The target was a HesB/YadR/YfhF family protein from Bacillaceae.

Target sequence: MMFSITSPVVKLYKDELGLKQGDGLQLFCRYAGSESGLCIGVEKGKPTEEDYVQEIDGIHFYVKPHEVWFVEKMSMDYDDIDEQFTINLPSIA

Starting binder, a nanobody numbered sequentially along its chain: QVQLVESGGGLVQAGDSLRVSCAGSGFSFALYDLGWFRQAPGKEREFVASIDPGGSTYYADSVRGRFTISRDNAESMMYLQMNSLKPEDTAVYYCAAALPVYIGELYEEDIDYWGQGTQVTVSS

Predicted complex (target, then binder):
């Protein structure tokens, strides 16, 4: 797996965005000014044949080929009891 | 249905501290990037601070070291602790929320939801 997103996180996206089985979410790299560094973006869309895709709980999380390095070994987790979100992004840590 | 409501603004003297708060409702609070912007009279609204869902924080240079942003997802609250206040910090402070998740400072054009603002006035 290139990246991991736990089921609680996927549920949050499904609920917030009204996602259905087979819908796609793009993970992408965004520059946020010189001192803020790189940002991860998330947006609804459809993957193309060249994209890296991980299906998680029926959602296609995808990344453009030139941005795979950015999300490599990324993890997202959500503890719904404490409502705590954890994001690890090793590429820019 | 979506609401962001700021509170805690007021009149203080230079050197004082003040904490402003933002209460969110009607959306999945924990999923959003959150931030504070401010607008001084006659100026454009500017970025102050942001905090991503994972707790990573970012600050404008003018406030770094004096202001601390935090979030409490369980209570759907975001806070801005403002220490060592200066007259130049006088502004209306707005809370903001943006989806998708961004690591870094927020840009006004990417904000999905804005609060109504709370006035902070720092007298010399």
């Amino acid at each position: 797996m290139m990246f991991s997103i736990t089921s609680p996180v996927v549920k949050l996206y499904k609920d917030e965005l009204g996602l259905k089985q087979g819908d796609g979410l793009q993970l992408f790299c965004r520059y946020a000014g010189s001192e803020s560094g790189l940002c991860i973006g998330v947006e609804k869309g459809k993957p193309t044949e060249e994209d890296y895709v991980q299906e998680i709980d029926g959602i296609h999380f995808y990344v453009k080929p030139h941005e795979v390095w950015f999300v490599e070994k990324m993890s997202m987790d959500y503890d719904d009891i404490d409502e705590q979100f954890t994001i690890n992004l090793p590429s820019i840590a | 249905q979506v609401q962001l409501v700021e509170s805690g603004g007021g009149l203080v003297q230079a050197g004082d501290s003040l904490r402003v708060s933002c209460a969110g409702s009607g959306f999945s609070f924990a999923l959003y990037d959150l931030g504070w912007f401010r607008q001084a009279p006659g100026k454009e609204r500017e970025f102050v601070a942001s905090i991503d869902p994972g707790g990573s924080t970012y600050y404008a240079d003018s406030v770094r070291g004096r202001f601390t942003i935090s979030r409490d997802n369980a209570e759907s609250m975001m806070y801005l602790q403002m220490n060592s206040l200066k007259p130049e910090d006088t502004a209306v402070y707005y809370c903001a929320a943006a989806l998708p998740v961004y690591i870094g400072e927020l840009y006004e054009e990417d904000i999905d939801y804005w609060g109504q603002g709370t006035q902070v006035t720092v007298s010399s």

All structures and outcomes described here came from computation, not from experiment.

## Trial 1: position 31

The first substitution put lysine in place of the binder's Leu31, a CDR1 residue that rested against the target's Leu12, Tyr13, Glu16 and Phe85. Lysine was predicted to weaken binding, so the starting design remained the incumbent, the best design so far. No reliable pose emerged, perhaps because burying a charge in this largely hydrophobic patch was costly.

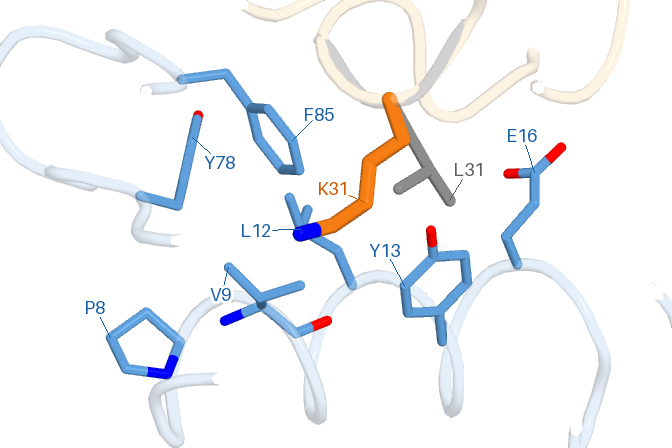
Lysine (orange) in place of Leu31 (gray), overlaid on the starting pose, with target residues including Leu12, Tyr13, Glu16 and Phe85 in blue. Only one of the repeated predictions is pictured each time, with dashes for its possible hydrogen bonds; the description keeps to bonds found in a majority of the models.

## Trial 2: position 107

Leucine went in place of Tyr107 in CDR3, which touched the target's Ala32 and hydrogen-bonded to its Gly33 backbone. The variant was modelled to bind about as well as the incumbent and was not kept. Leucine only grazed the target's Tyr31 and Ala32, suggesting that the lost hydrogen bond had contributed little.

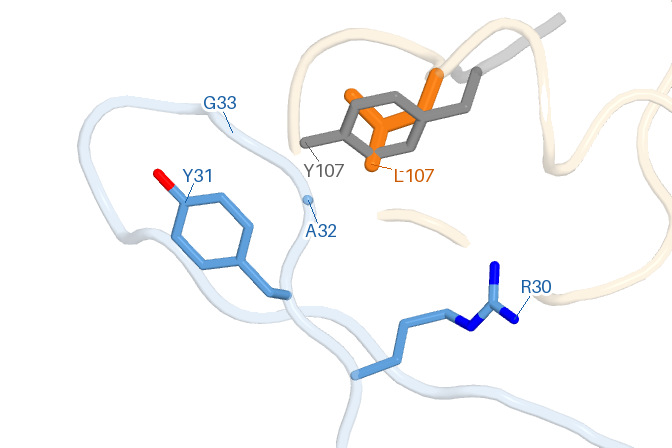
Leucine in place of Tyr107, near the target's Tyr31, Ala32 and Gly33.

## Trial 3: positions 27, 103 and 105

This trial combined glutamate in place of Phe27, valine in place of Ile103 and phenylalanine in place of Glu105. The old residues respectively brushed the target's Glu16, lay against its Cys39, Leu89 and Ile92, and touched its Ser36. When these were introduced, predicted binding declined, and the incumbent stayed. Without a trustworthy pose or separate variants, no single cause could be identified.

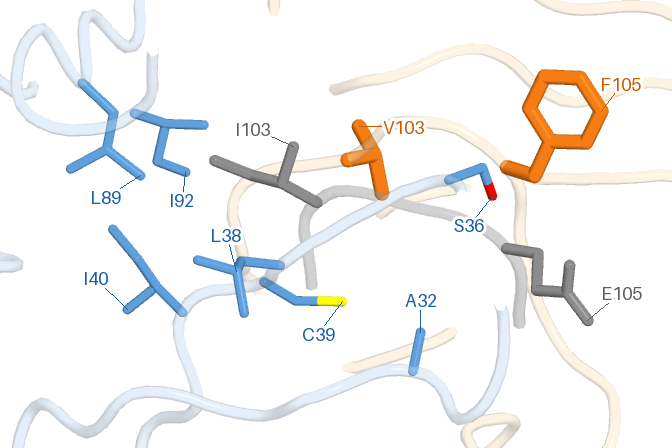
Valine in place of Ile103 and phenylalanine in place of Glu105, near the target's Ser36, Cys39, Leu89 and Ile92.

## Trial 4: positions 100 and 101

CDR3 received glutamate in place of Pro100, which contacted the target's Gly41 and Val42, and isoleucine in place of Val101, which only skimmed the surface around the target's Ile40 and Ile87. On this prediction, the pair would make binding far stronger, and both entered the incumbent.

Glu100 formed a salt bridge with the target's Arg30, while Ile101 packed against its Ile40 and Ile87. Backbone hydrogen bonds now joined the binder's residues 101 and 103 to the target's Ile40 and Leu38, respectively. Charge pairing, fuller packing and alignment along a target strand probably all helped, but the substitutions' shares could not be separated.

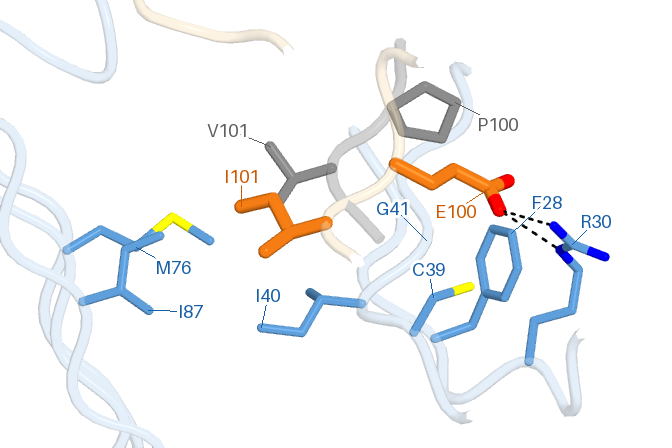
Glutamate in place of Pro100 and isoleucine in place of Val101, near the target's Arg30, Ile40 and Ile87.

## Trial 5: position 31

Next came valine in place of Leu31, still seated against the target's Leu12, Tyr13, Glu16 and Phe85. This substitution sharply weakened computed binding and was discarded. Valine touched the same residues, so the contacts alone did not explain so large a loss. Its shorter, beta-branched side chain may have filled the space less well.

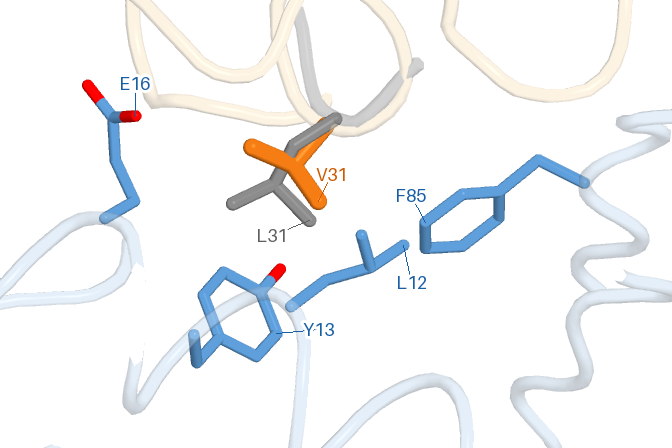
Valine in place of Leu31, beside the target's Leu12, Tyr13, Glu16 and Phe85.

## Trial 6: position 103

Leucine was tried in place of Ile103, which packed against the target's Leu38, Leu89 and Ile92. The variant was predicted to be about as good a binder as the incumbent, which stayed. Leucine lost the target's Leu89 but kept the other contacts and the backbone hydrogen bond, so an equally sized hydrophobe apparently sufficed.

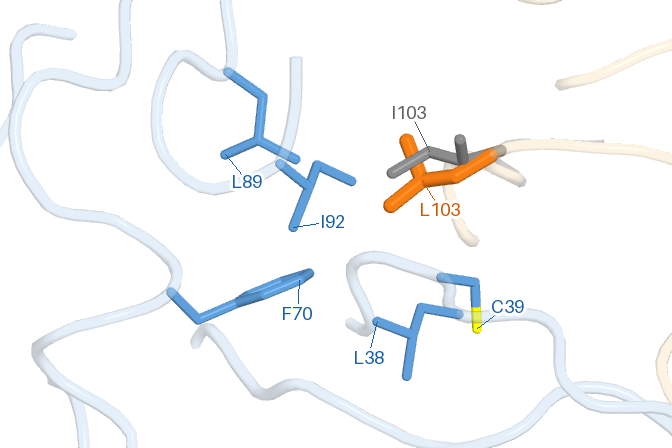
Leucine in place of Ile103, near the target's Leu38, Leu89 and Ile92.

## Trial 7: position 54

In CDR2, glutamate went in place of Gly54, which had only slight contact with the target's Gln84, Phe85 and Ile87. With this change, modelled binding declined, and glycine was retained. Glutamate added packing and hydrogen bonds along the target's Gln84 to Ile87, but the binder's Pro53 and Ile103 lost touch with the target's Ile87 and Leu89, respectively. Disturbed packing or a partly buried charge may have outweighed the additions.

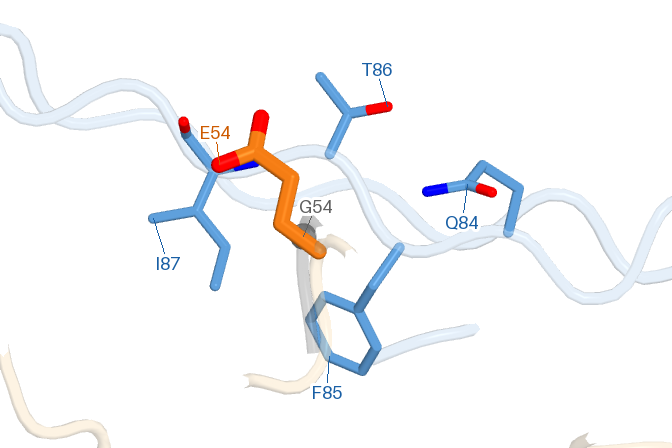
Glutamate in place of Gly54, alongside the target's Gln84, Phe85, Thr86 and Ile87.

## Trial 8: positions 28, 52 and 107

The substitutions were isoleucine in place of Ser28, asparagine in place of Asp52 and leucine in place of Tyr107. Ser28 hydrogen-bonded to the target's Glu16, Asp52 had no consistent contact, and Tyr107 now lay along the target's Ala32 to Ser34. Together they were expected to make binding stronger, and all were carried forward.

Ile28 kept a backbone hydrogen bond to the target's Glu16 and extended its packing to Leu12 and Asp15 on that helix. Asn52 made no lasting contact, and Leu107 touched the target's Ala32. Better coverage of the helix was a plausible explanation, though no variant isolated Ile28.

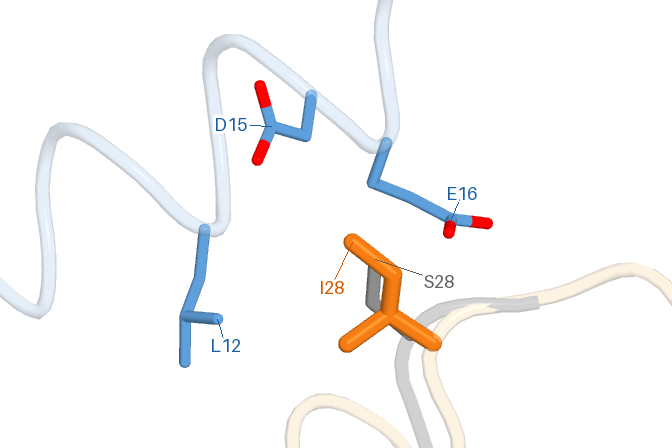
Isoleucine in place of Ser28, against the target's Leu12, Asp15 and Glu16.

## Trial 9: positions 99, 101 and 103

This trial put isoleucine in place of Leu99, valine in place of Ile101 and valine in place of Ile103. On the target, the old residues respectively touched Leu17 and Val42, Met76 and Ile87, and Leu89 and Ile92. The combination weakened predicted binding and was dropped. Ile99 kept its partners and the backbone hydrogen bonds survived, but the valines no longer reached the target's Met76 and Leu89. Thinner hydrophobic packing was a likely cause.

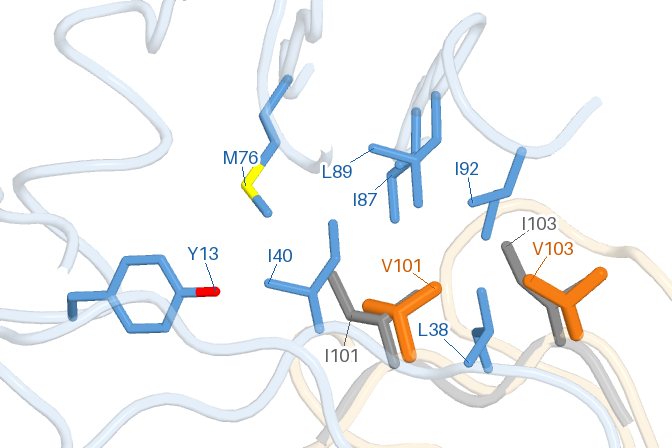
Valines in place of Ile101 and Ile103, near the target's Met76, Ile87, Leu89 and Ile92.

## Trial 10: positions 27 and 53

Tyrosine went in place of Phe27, which grazed the target's Glu16, and phenylalanine in place of Pro53, which rested on its Phe85. The variant was computed to be a far worse binder than the incumbent and was set aside. It yielded no dependable pose. Exchanging a compact, rigid proline for a bulky ring may have disrupted CDR2, but the tyrosine could also have contributed.

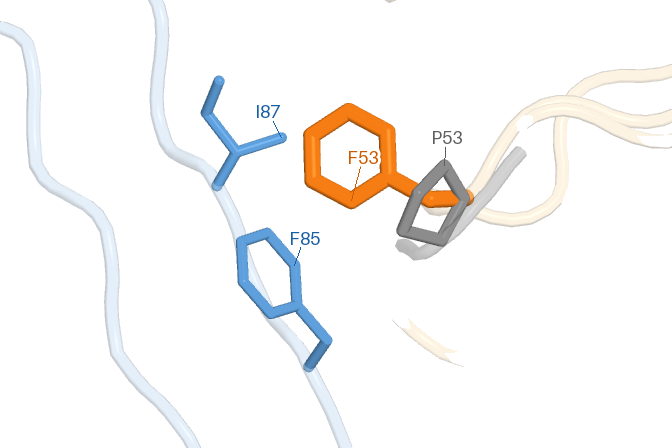
Phenylalanine in place of Pro53, near the target's Phe85 and Ile87.

## Trial 11: position 99

Valine was placed at the start of the CDR3 contact stretch, in place of Leu99, which touched the target's Leu17 and Val42. Predicted binding declined, so leucine stayed. Valine held no persistent contact with the target, probably because it was too short to reach those hydrophobic side chains.

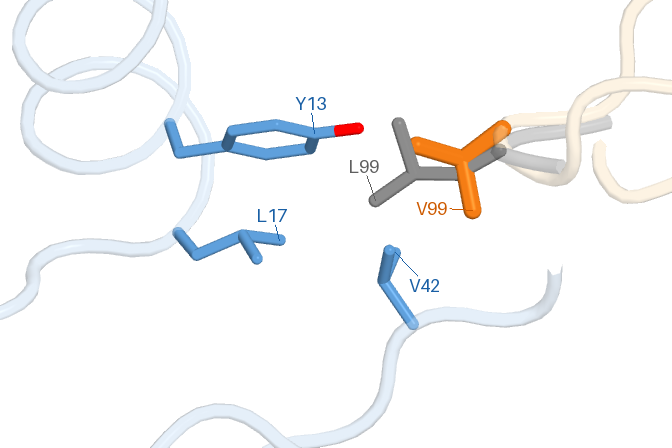
Valine in place of Leu99, near the target's Tyr13, Leu17 and Val42.

## Trial 12: position 103

Tryptophan went in place of Ile103, which contacted the target's Leu89 and Ile92 and hydrogen-bonded to its Leu38 backbone. On this prediction, tryptophan would make binding stronger, and it joined the incumbent. It preserved those interactions and also reached the target's Cys39, Ile40 and Ile87. The broad indole ring seemed to fill hydrophobic space that isoleucine and leucine had left open.

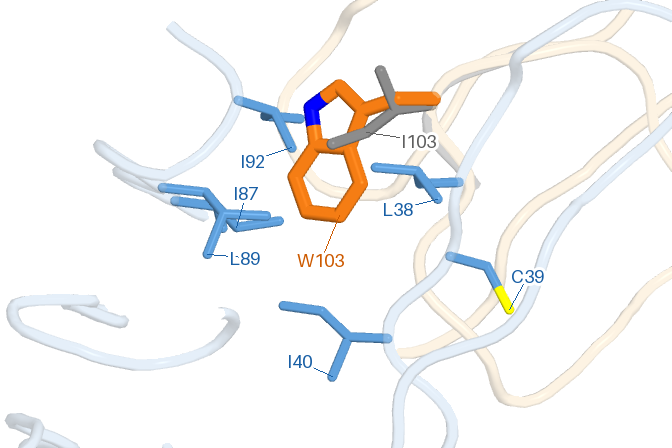
Tryptophan in place of Ile103, among the target's Cys39, Ile40, Ile87, Leu89 and Ile92.

## Trial 13: positions 30 and 103

This trial paired phenylalanine in place of Ala30, which touched the target's Tyr78, with isoleucine in place of Trp103, which spanned its Cys39, Ile40, Ile87, Leu89 and Ile92. The pair greatly weakened modelled binding, and neither was kept.

Phe30 added the target's Leu12, but Ile103 packed only against its Ile92, and the binder's Asn73 and Ala74 lost hydrogen bonds to the target's Glu83. Undoing the previous gain probably explained part of the loss, while the role of Phe30 remained unresolved.

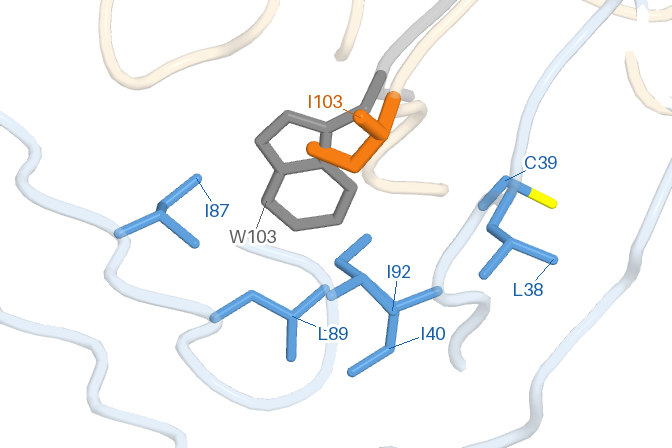
Isoleucine in place of Trp103, near the target's Ile40, Ile87, Leu89 and Ile92.

## Trial 14: position 105

Proline went in place of Glu105, which by now only brushed the target's Ala32. The variant was expected to bind about as well as the incumbent and was not adopted. Proline made equally light contact, suggesting that this side chain mattered little.

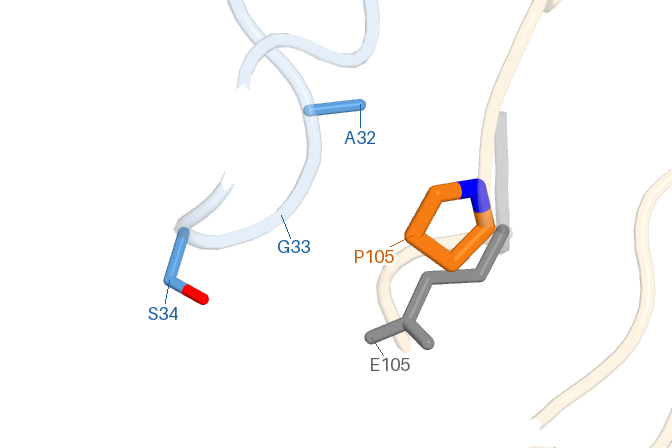
Proline in place of Glu105, near the target's Ala32, Gly33 and Ser34.

## Trial 15: position 102

Serine was tried in place of Tyr102, which hydrogen-bonded to the target's Arg30 and lay against its Ala32 and Cys39. When serine was introduced, predicted binding improved, and the variant became the incumbent. Serine kept only the Cys39 contact, while the neighbouring binder residue Ile101 regained packing against the target's Ile40. Removing the ring may have let CDR3 settle closer, although the contacts did not fully explain the gain.

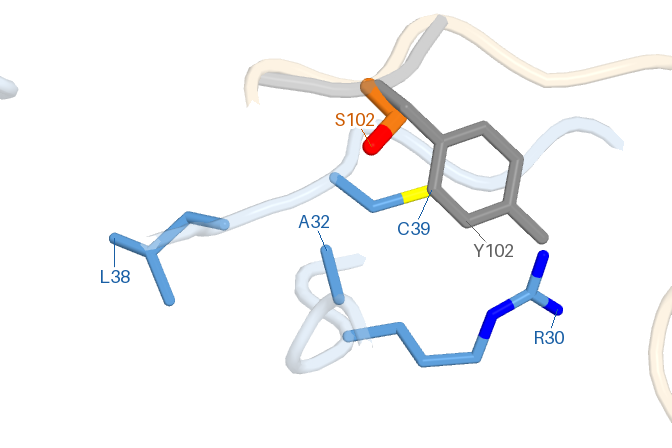
Serine in place of Tyr102, near the target's Arg30, Ala32 and Cys39.

## Trial 16: position 31

Glutamate went in place of Leu31, amid the target's Leu12, Tyr13, Glu16 and Phe85. This was computed to make binding far weaker, so leucine remained. No credible pose was found. As with lysine, a charge probably suited this hydrophobic site poorly, and the target's Glu16 could have added repulsion.

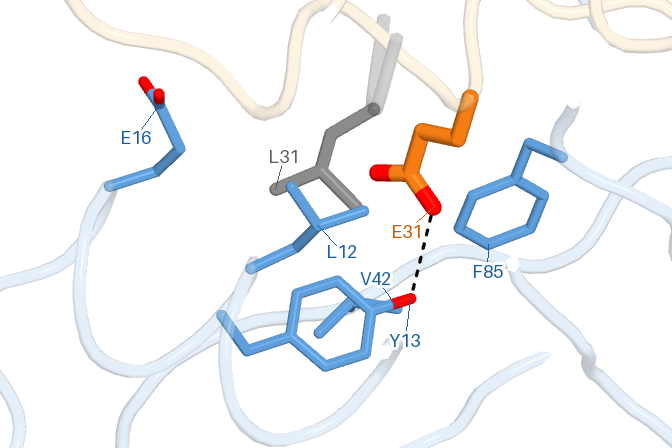
Glutamate in place of Leu31, near the target's Leu12, Tyr13, Glu16 and Phe85.

## Trial 17: position 107

Phenylalanine went in place of Leu107, which now touched the target's Gly33. The substitution left predicted binding essentially unchanged, and the incumbent stood. The ring contacted the target's Ala32 instead. As in trial 2, this loop seemed indifferent to whether the side chain was aromatic or aliphatic.

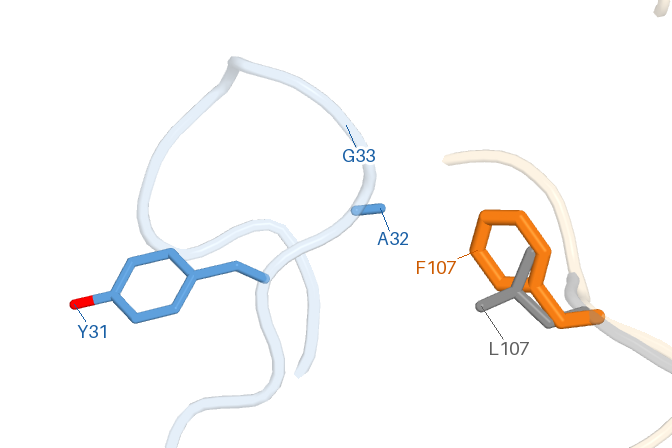
Phenylalanine in place of Leu107, near the target's Tyr31, Ala32 and Gly33.

## Trial 18: position 32

In CDR1, aspartate went in place of Tyr32, which packed against and hydrogen-bonded to the target's Glu16. The variant was modelled as a worse binder than the incumbent and was dropped. Aspartate put a negative charge close to that glutamate, and the binder's Ile28 lost packing and its backbone hydrogen bond on the same helix. Repulsion and loss of the tyrosine's interactions likely loosened CDR1.

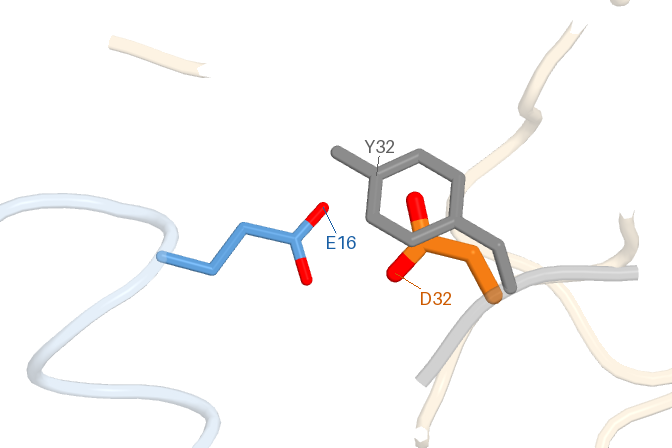
Aspartate in place of Tyr32, beside the target's Glu16.

## The final design and the target's preferences

The best design came from trial 15 and carried Ile28, Asn52, Glu100, Ile101, Ser102, Trp103 and Leu107. It had a confidently modelled interface and was predicted to bind far better than the start.

Final sequence: QVQLVESGGGLVQAGDSLRVSCAGSGFIFALYDLGWFRQAPGKEREFVASINPGGSTYYADSVRGRFTISRDNAESMMYLQMNSLKPEDTAVYYCAAALEISWGELLEEDIDYWGQGTQVTVSS

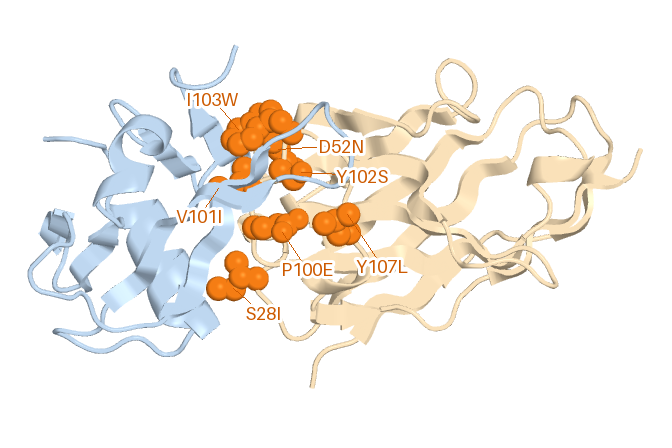
The final complex, with the target pale blue, the binder pale orange and side chains differing from the start as orange spheres.

The predictions favored CDR1 covering the target's helix around Leu12 and Glu16, with leucine at binder position 31 and tyrosine at 32. Isoleucine at 28 also fitted there, though it was tested only in combination.

In CDR3, they favored backbone pairing with the target's Leu38 and Ile40, a leucine at 99 reaching the target's Leu17, a small serine at 102 and a large tryptophan at 103. Glutamate at 100, facing the target's Arg30, and isoleucine at 101 were favored as a pair. The binder's Asp110 also formed a salt bridge with that arginine but was never varied, while positions 105 and 107 tolerated the single substitutions tried.

The predictions argued against either charge at binder position 31, acidic side chains at 32 or 54, and shortening leucine to valine at 31 or 99.